# Nanobody variants against a prolyl-tRNA synthetase associated domain

A loop phenylalanine was the landmark of this site, touched by both CDR1 and CDR3 of a 118-residue nanobody. It belonged to the target, a prolyl-tRNA synthetase associated domain-containing protein from Eubacteriales.

Target sequence: MNMDTEKRVYETLDLLEIKYYKHEHIPVYTIEDADKLEIDLKGMLCKNLFLRNRKGDIHYLIILDENKRLDLKELAKQIGSSSLSFASEYRLFRYLGLAPGSVSPFGLINDKEKEVIVLMDRDIASAEIVNFHPNVNNVTLELSYDDFEKFIRWQKNQYSFVDI

Starting nanobody: QVQLQESGGGLVQPGGSLRLSCAASGFIVSVYTLSWVRQAPGEGREWVSSIEPNGSDKYYADSVKGRFTIARDNVKNTLYLLMDSLKSDDTAVYYCARADEEYPEFSWGQGTQVTVSS

Predicted starting complex, target first:
């Protein structure tokens, strides 16, 4: 459990004066666990996928609606990348300090060298409210999209919008 | 659905060699890290080796470094484990595994038995 990382998320959001709401729930370890959640979330629940190019020297964090599917070939074509694939858990920990099942954009606070490129599905920008796990699997953070984008800009990672 | 089928196990003398294969289907195999995990009788599962999608980034447990080689063929959707210099301690059921992209869970094959006996 990444308790130190979770505290750093809240500290960062507080520093940025970002308003957020915590929704505590049972831990989610599997897809079946996620299907059993009985929380009433306002806004979009986002999923986060950590990707690499073919050589493995460029990494992407893609943020999209949990209900959408990502076509890696089409994304690679859109962003001008070589073949894209899911990054290993070793890379996830190295670049974002995260474990499997806890991938979130708040892991960017651990990317000191700003190596990870953020890709945001344009549909995210249409949501007034977005929800993310704060690097742990038993809490969901609710915040406005504008405040989420404020966090992303503050991180200084390269980011752009994509059409999923 | 995800399907992983291991083969190539058997009975071999110490110092011998075996080549394990895992046929994978039901998902886009070439975009996932694939792993070998083994389980000896009465013991927990032990990670053996992993290979990333590009086929060149490979990782090994200390207990098998220098003796085992992992490889993949993304055209045939097949994962391999070449085992050399086998020891009795390598006796186990060997599983092919794929991690889920979102959750800390694995898809597993049925396993193939490797027995190293003098």
């Amino acid at each position: 459990m990444n308790m130190d990382t979770e505290k750093r998320v809240y500290e960062t959001l507080d520093l940025l004066e970002i308003k957020y709401y915590k929704h505590e729930h049972i831990p989610v370890y599997t897809i079946e666990d996620a299907d059993k959640l009985e929380i009433d979330l306002k806004g979009m629940l986002c999923k986060n996928l950590f990707l690499r190019n073919r050589k493995g020297d460029i990494h992407y964090l893609i943020i999209l609606d949990e209900n959408k599917r990502l076509d890696l070939k089409e994304l690679a074509k859109q962003i001008g990348s070589s073949s894209l694939s899911f990054a290993s858990e070793y890379r996830l920990f190295r670049y974002l300090g995260l474990a499997p099942g806890s991938v979130s954009p708040f892991g960017l606070i651990n990317d000191k060298e700003k190596e990870v490129i953020v890709l945001m599905d344009r549909d995210i920008a249409s949501a007034e409210i977005v929800n993310f796990h704060p690097n742990v699997n038993n809490v969901t953070l609710e915040l406005s999209y504008d405040d989420f984008e404020k966090f992303i800009r503050w991180q200084k990672n390269q980011y752009s919008f994509v059409d999923i | 659905q995800v399907q992983l089928q291991e083969s190539g196990g058997g009975l071999v003398q110490p110092g011998g060699s075996l080549r394990l294969s895992c046929a994978a289907s039901g998902f886009i195999v070439s975009v996932y890290t694939l792993s070998w995990v083994r389980q000896a009788p009465g013991e927990g599962r032990e990670w053996v080796s992993s290979i990333e999608p590009n086929g060149s980034d490979k990782y090994y447990a200390d207990s098998v470094k220098g003796r085992f080689t992992i490889a993949r063929d993304n055209v045939k959707n097949t994962l391999y484990l070449l085992m050399d210099s086998l020891k009795s301690d390598d006796t186990a059921v060997y599983y092919c595994a794929r991690a889920d992209e979102e959750y800390p869970e694995f898809s597993w094959g049925q396993g193939t038995q490797v027995t190293v006996s003098s």

All structures and outcomes here were predicted by computation, and none was measured. Residues are numbered sequentially along each chain, without an antibody scheme.

In the starting model, binder V31, Y32 and E101 gathered around that phenylalanine, target F86. In CDR2, binder E52 and D57 formed salt bridges with target R52 and R91, while CDR3 residues 103 to 105 lay along the target's loop and helix from V28 to A34. Each variant was compared with the parent sequence, meaning the best design up to that point.

## 1. P53->H

The change in this variant was P53->H, and the predicted verdict was strongly destabilizing for binding. In the parent sequence, this CDR2 proline rested against S85 in a target loop. With histidine, the nanobody could not be placed reliably on the target, so there were no new contacts to read. The larger ring may have lacked room beside the loop. Proline was retained.

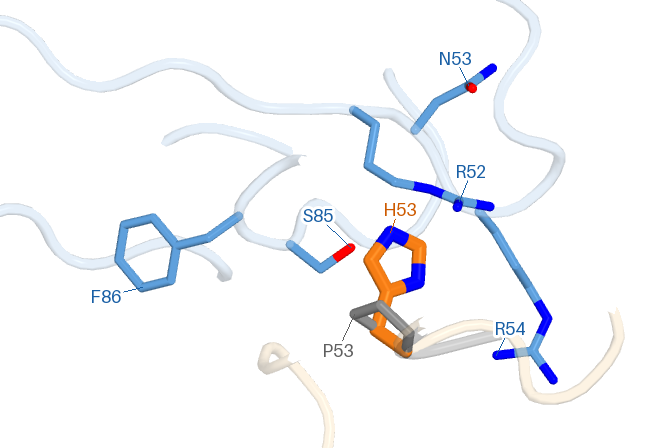
P53->H laid onto the parent's pose near target R52, R54, S85 and F86, with the old side chain gray, the new one orange and target residues blue. These views use one predicted model apiece and draw its polar contacts as dashes; a bond that most other predictions lack is treated as absent in the text.

## 2. E101->P

When E101->P was applied to the binder, predicted binding went up. The CDR3 glutamate had lain against target L49 and F86, whereas proline touched only F86 in this model. Both target side chains are nonpolar, so the gain plausibly came from removing a charge from a greasy patch, where it would be poorly solvated. This variant became the parent sequence.

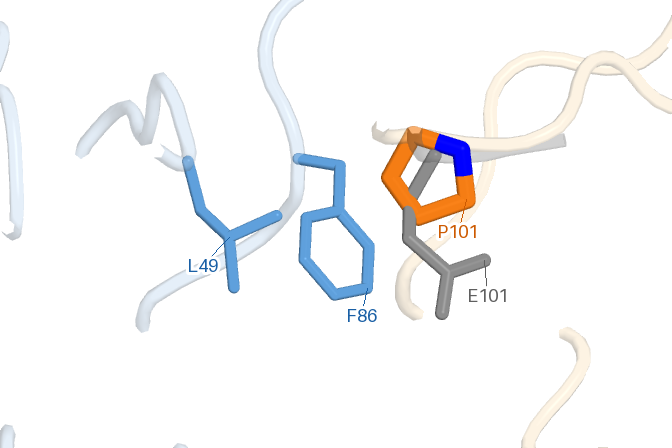
E101->P beside target L49 and F86.

## 3. Y103->F

Binding was modelled for Y103->F, which neither helped nor hurt it. The CDR3 tyrosine had covered target V28, Y29, T30, I31 and A34, and phenylalanine covered the same stretch. The two side chains differ only by a hydroxyl, which apparently contributed little here. The parent sequence kept its tyrosine.

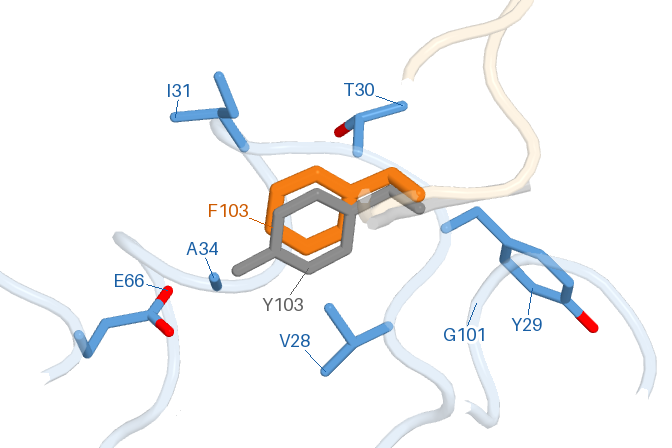
Y103->F among target V28, Y29, T30, I31 and A34.

## 4. T33->V

For the binder carrying T33->V, predicted association with the target was favored over that of the parent sequence. This CDR1 position leaned on target S88 before and after the mutation. Valine has nearly the shape of threonine, with a methyl in place of the hydroxyl, and may have been easier to shield from water. The unchanged contact did not itself explain the gain. V33 was carried forward.

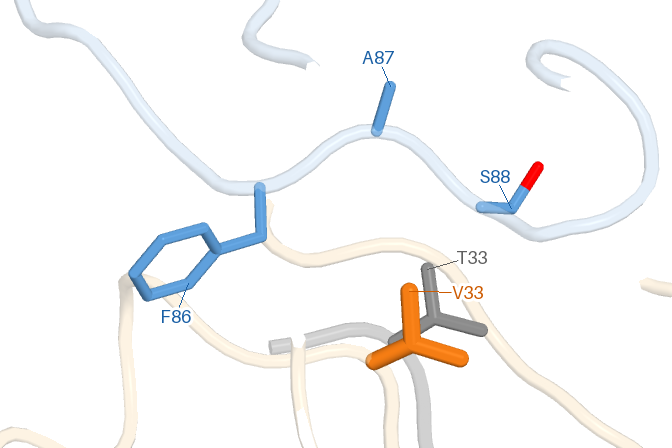
T33->V next to target F86, A87 and S88.

## 5. Y59->L

Computed binding after Y59->L was about the same. Leucine took over the CDR2 tyrosine's contact with Y90 on a target helix, although binder W47, in the framework, lost its own contact with Y90. An aliphatic side chain seemed an adequate substitute for the aromatic ring, but it offered no advantage and was not adopted.

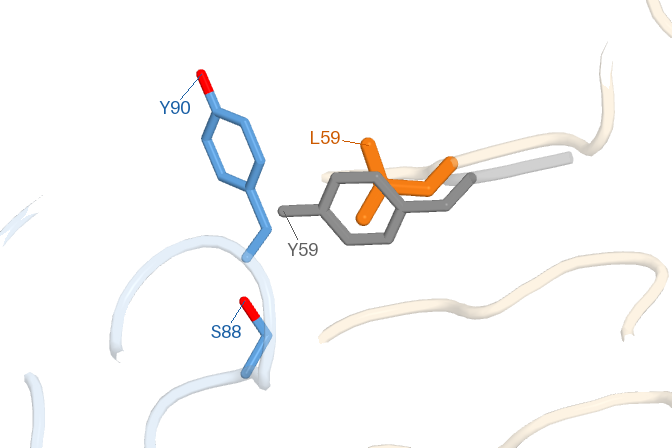
Y59->L near target S88 and Y90.

## 6. P53->S

This variant introduced P53->S, which was predicted to stabilize binding. Where the CDR2 proline had simply rested against target S85, serine formed a hydrogen bond with it. The neighboring binder E52 also settled against target R52.

Taken with the histidine result, this suggested a tight space that suited a small polar side chain. The benefit could have come from the hydrogen bond, the adjustment next door, or both. S53 joined V33 and P101 in the parent sequence.

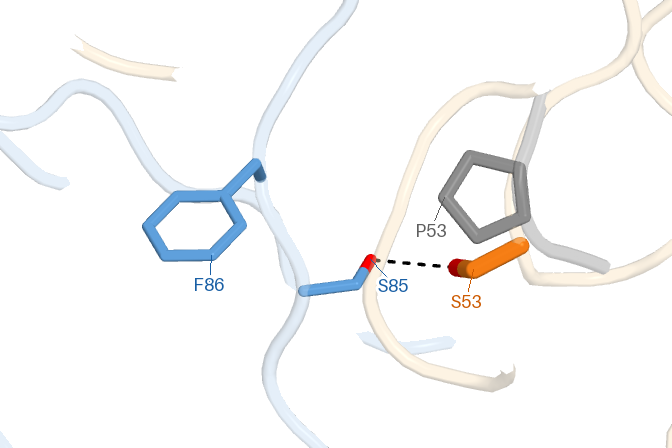
P53->S beside target S85 and F86.

## 7. P101->Q

With P101->Q applied, predicted binding stayed flat. Glutamine traded the proline's contact with target F86 for one with F50, and it hydrogen bonded to the backbone of target F50 and A87. Its own backbone paired with that of target G101, which in turn lost contact with binder P104.

The added hydrogen bonds may only have repaid the cost of taking an amide out of water. A neutral, flexible residue did as well as proline, which fitted the idea that the earlier gain came from losing the charge. P101 stayed.

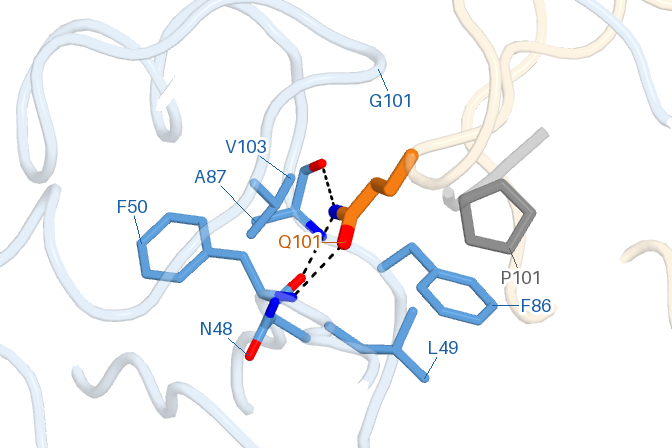
P101->Q among target L49, F50, F86, A87 and G101.

## 8. E102->D

Binding was evaluated for E102->D, which hurt it in the prediction. The CDR3 glutamate had lain against K47 on a target strand, while aspartate only grazed target K47, N48, L49 and G101. Aspartate carries the same charge on a chain one methylene shorter, so the loss probably reflected insufficient reach. The mutation was dropped.

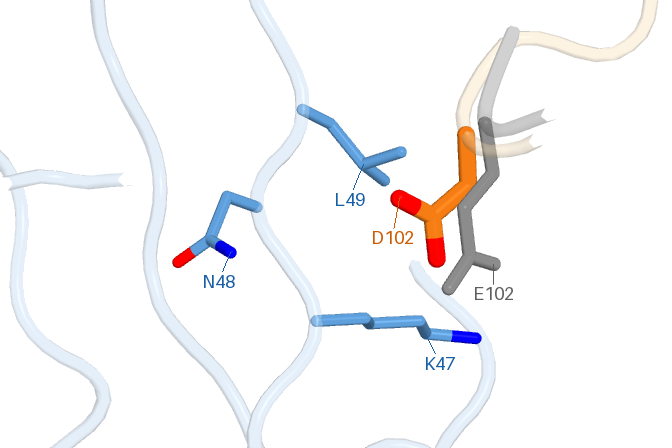
E102->D near target K47, N48 and L49.

## 9. Y103->S

For the binder carrying Y103->S, modelled association was on par with the parent sequence. Serine gave up the tyrosine's broad footprint between target V28 and A34 and merely brushed target Y29 and G101. Binder E105 also let go of target T30. Meanwhile, binder E102 gained a salt bridge with target K47 and a contact with L49.

Those gains may have offset the losses, or the ring may have mattered less than its footprint suggested. Y103 remained in the parent sequence.

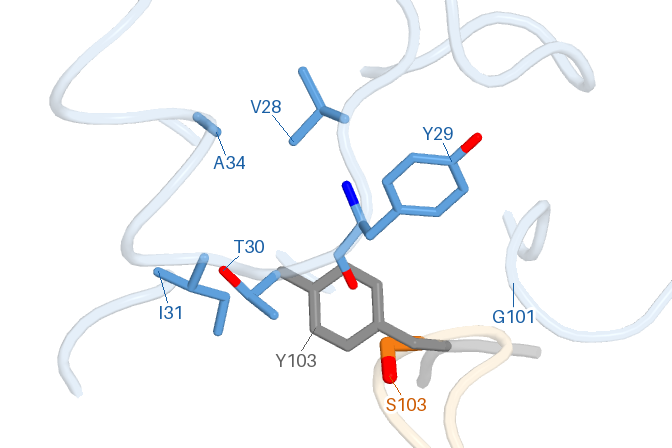
Y103->S with target V28, Y29, T30, I31, A34 and G101.

## 10. D57->R

Predicted binding after D57->R was far weaker. The CDR2 aspartate had formed salt bridges with target R52 and R91, and arginine replaced them with a positive charge close to R91. The nanobody shifted on the target, and binder E52 no longer nestled against target R52. Turning attraction into repulsion at this basic patch was the likely cause. D57 was retained.

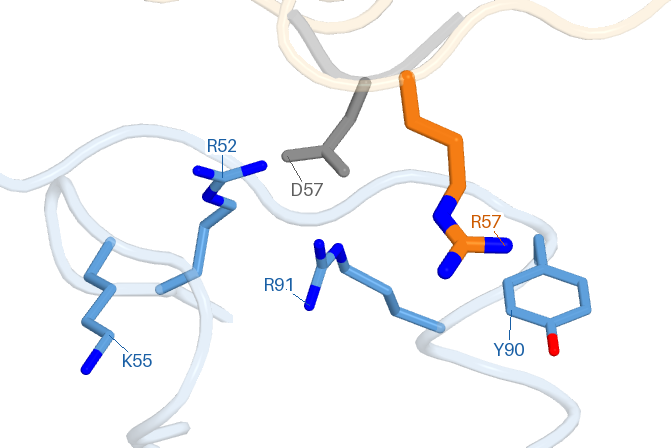
D57->R near target R52, K55, Y90 and R91.

## 11. P101->D

The mutation here was P101->D, and the computed verdict was strongly destabilizing for binding. Proline had sat against target F86, but the aspartate variant gave no dependable bound arrangement. Both acidic residues examined at this CDR3 position had now fared worse than proline, while glutamine had matched it. That pattern pointed to a penalty for negative charge near target L49 and F86. The parent sequence was unchanged.

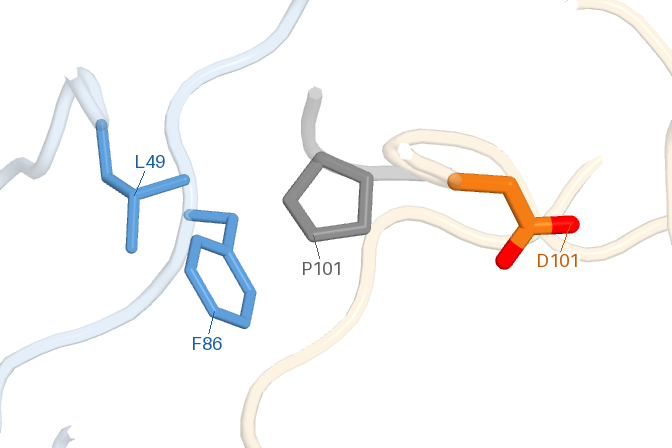
P101->D laid onto the parent's pose beside target L49 and F86.

## 12. F106->P

When F106->P was applied, binding was predicted to rise. Neither phenylalanine nor proline kept up a contact with the target from this CDR3 position. The differences appeared nearby, where binder E102 gained a salt bridge with target K47 and binder E105 formed a main-chain hydrogen bond with the backbone of target Y29.

Proline restricts the backbone, so it may have acted indirectly by holding the loop in a shape that suited these interactions. P106 was carried forward.

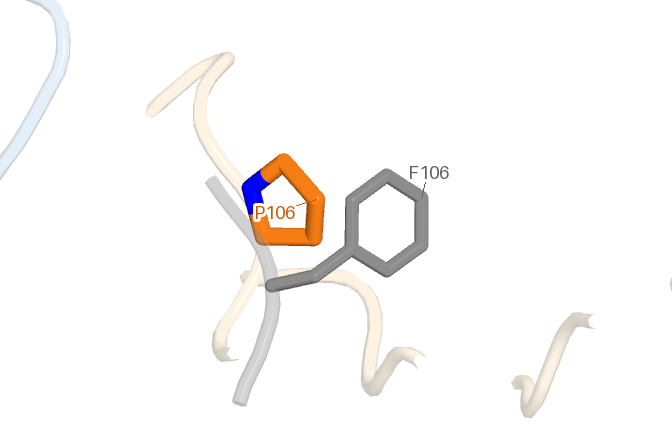
F106->P, with no target residue near enough to be drawn.

## 13. E105->W

Binding was computed for E105->W, which hurt it badly. In the parent sequence, this CDR3 glutamate lay against target Y29 and T30 and shared a backbone hydrogen bond with Y29. No trustworthy complex emerged with tryptophan. Its bulk might have kept the backbones apart, though the effects of size and lost charge could not be separated. E105 stayed.

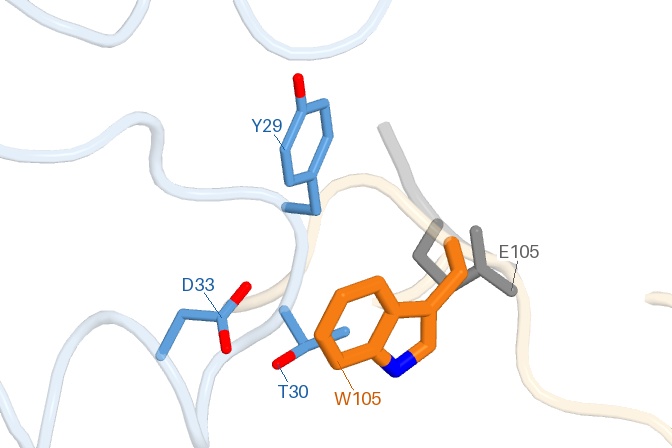
E105->W laid onto the parent's pose near target Y29, T30 and D33.

## 14. E102->H

For the binder carrying E102->H, predicted association was disfavored relative to the parent sequence. Histidine still touched target K47 and added a hydrogen bond to the backbone of target N48, but the salt bridge was gone. Together with the aspartate result, this suggested that the position needed both negative charge and enough length to reach the lysine. Glutamate was kept.

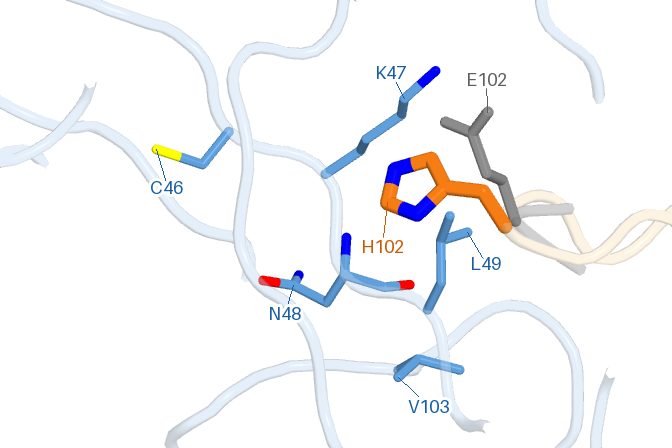
E102->H beside target K47, N48 and L49.

## 15. P104->Q

Modelled binding after P104->Q was essentially unchanged. The CDR3 proline had touched target Y29 and G101, whereas glutamine found no lasting partner. Binder W47 lost its contact with target Y90, binder P101 lost one it had by then made with target L49, and binder E102 lost its salt bridge to target K47.

In exchange, binder N54 hydrogen bonded to the backbone of target R54, and binder Y103 met target A87 and hydrogen bonded to its backbone. These scattered changes apparently balanced out, and the mutation was not adopted.

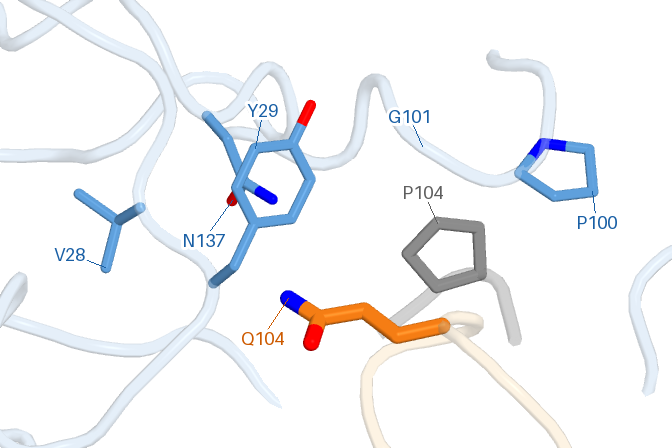
P104->Q among target V28, Y29, P100, G101 and N137.

## 16. E52->W

This variant carried E52->W, which was predicted to destabilize binding severely. The CDR2 glutamate had fitted against target R52, S88 and R91, forming salt bridges with the arginines and a hydrogen bond with the serine. The tryptophan variant could not be positioned with any certainty. A bulky, neutral indole cannot replace that charge pairing and probably crowded the site as well. E52 was retained.

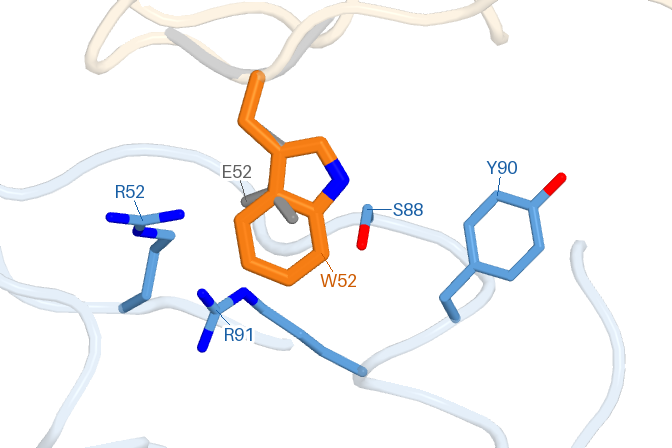
E52->W laid onto the parent's pose near target R52, S88, Y90 and R91.

## The resulting design

The best design overall was variant 12, which combined T33->V, P53->S, E101->P and F106->P. It was predicted to bind far better than the starting nanobody, and its interface was modelled with confidence.

Final sequence: QVQLQESGGGLVQPGGSLRLSCAASGFIVSVYVLSWVRQAPGEGREWVSSIESNGSDKYYADSVKGRFTIARDNVKNTLYLLMDSLKSDDTAVYYCARADPEYPEPSWGQGTQVTVSS

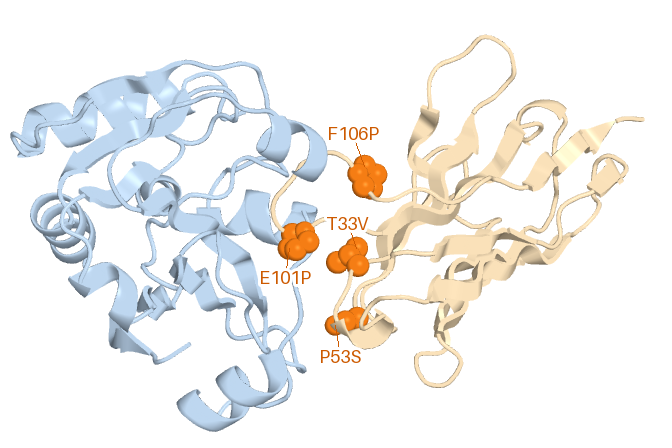
The whole final complex, with the target pale blue, the binder pale orange and the side chains that differ from the start as orange spheres.

## What this target wants from a binder

The predictions favored acidic side chains opposite the target's basic ones: binder E52 and D57 facing target R52 and R91, and a full-length glutamate at binder 102 reaching target K47. Along the target loop from S85 to S88, they favored a small hydrogen-bonding residue at binder 53, valine over threonine at 33, and an uncharged proline or glutamine at 101. Binder V31 and Y32 also met target F86, but neither was varied.

Further along CDR3, the models favored glutamate over tryptophan at binder 105 and proline at 106, even though that proline made no lasting contact itself. Binder positions 59, 103 and 104 tolerated the replacements tried. The changes to avoid, by these predictions, were a positive charge at binder 57, an acid at 101, a shorter or neutral side chain at 102, and bulky aromatic rings at 52, 53 or 105.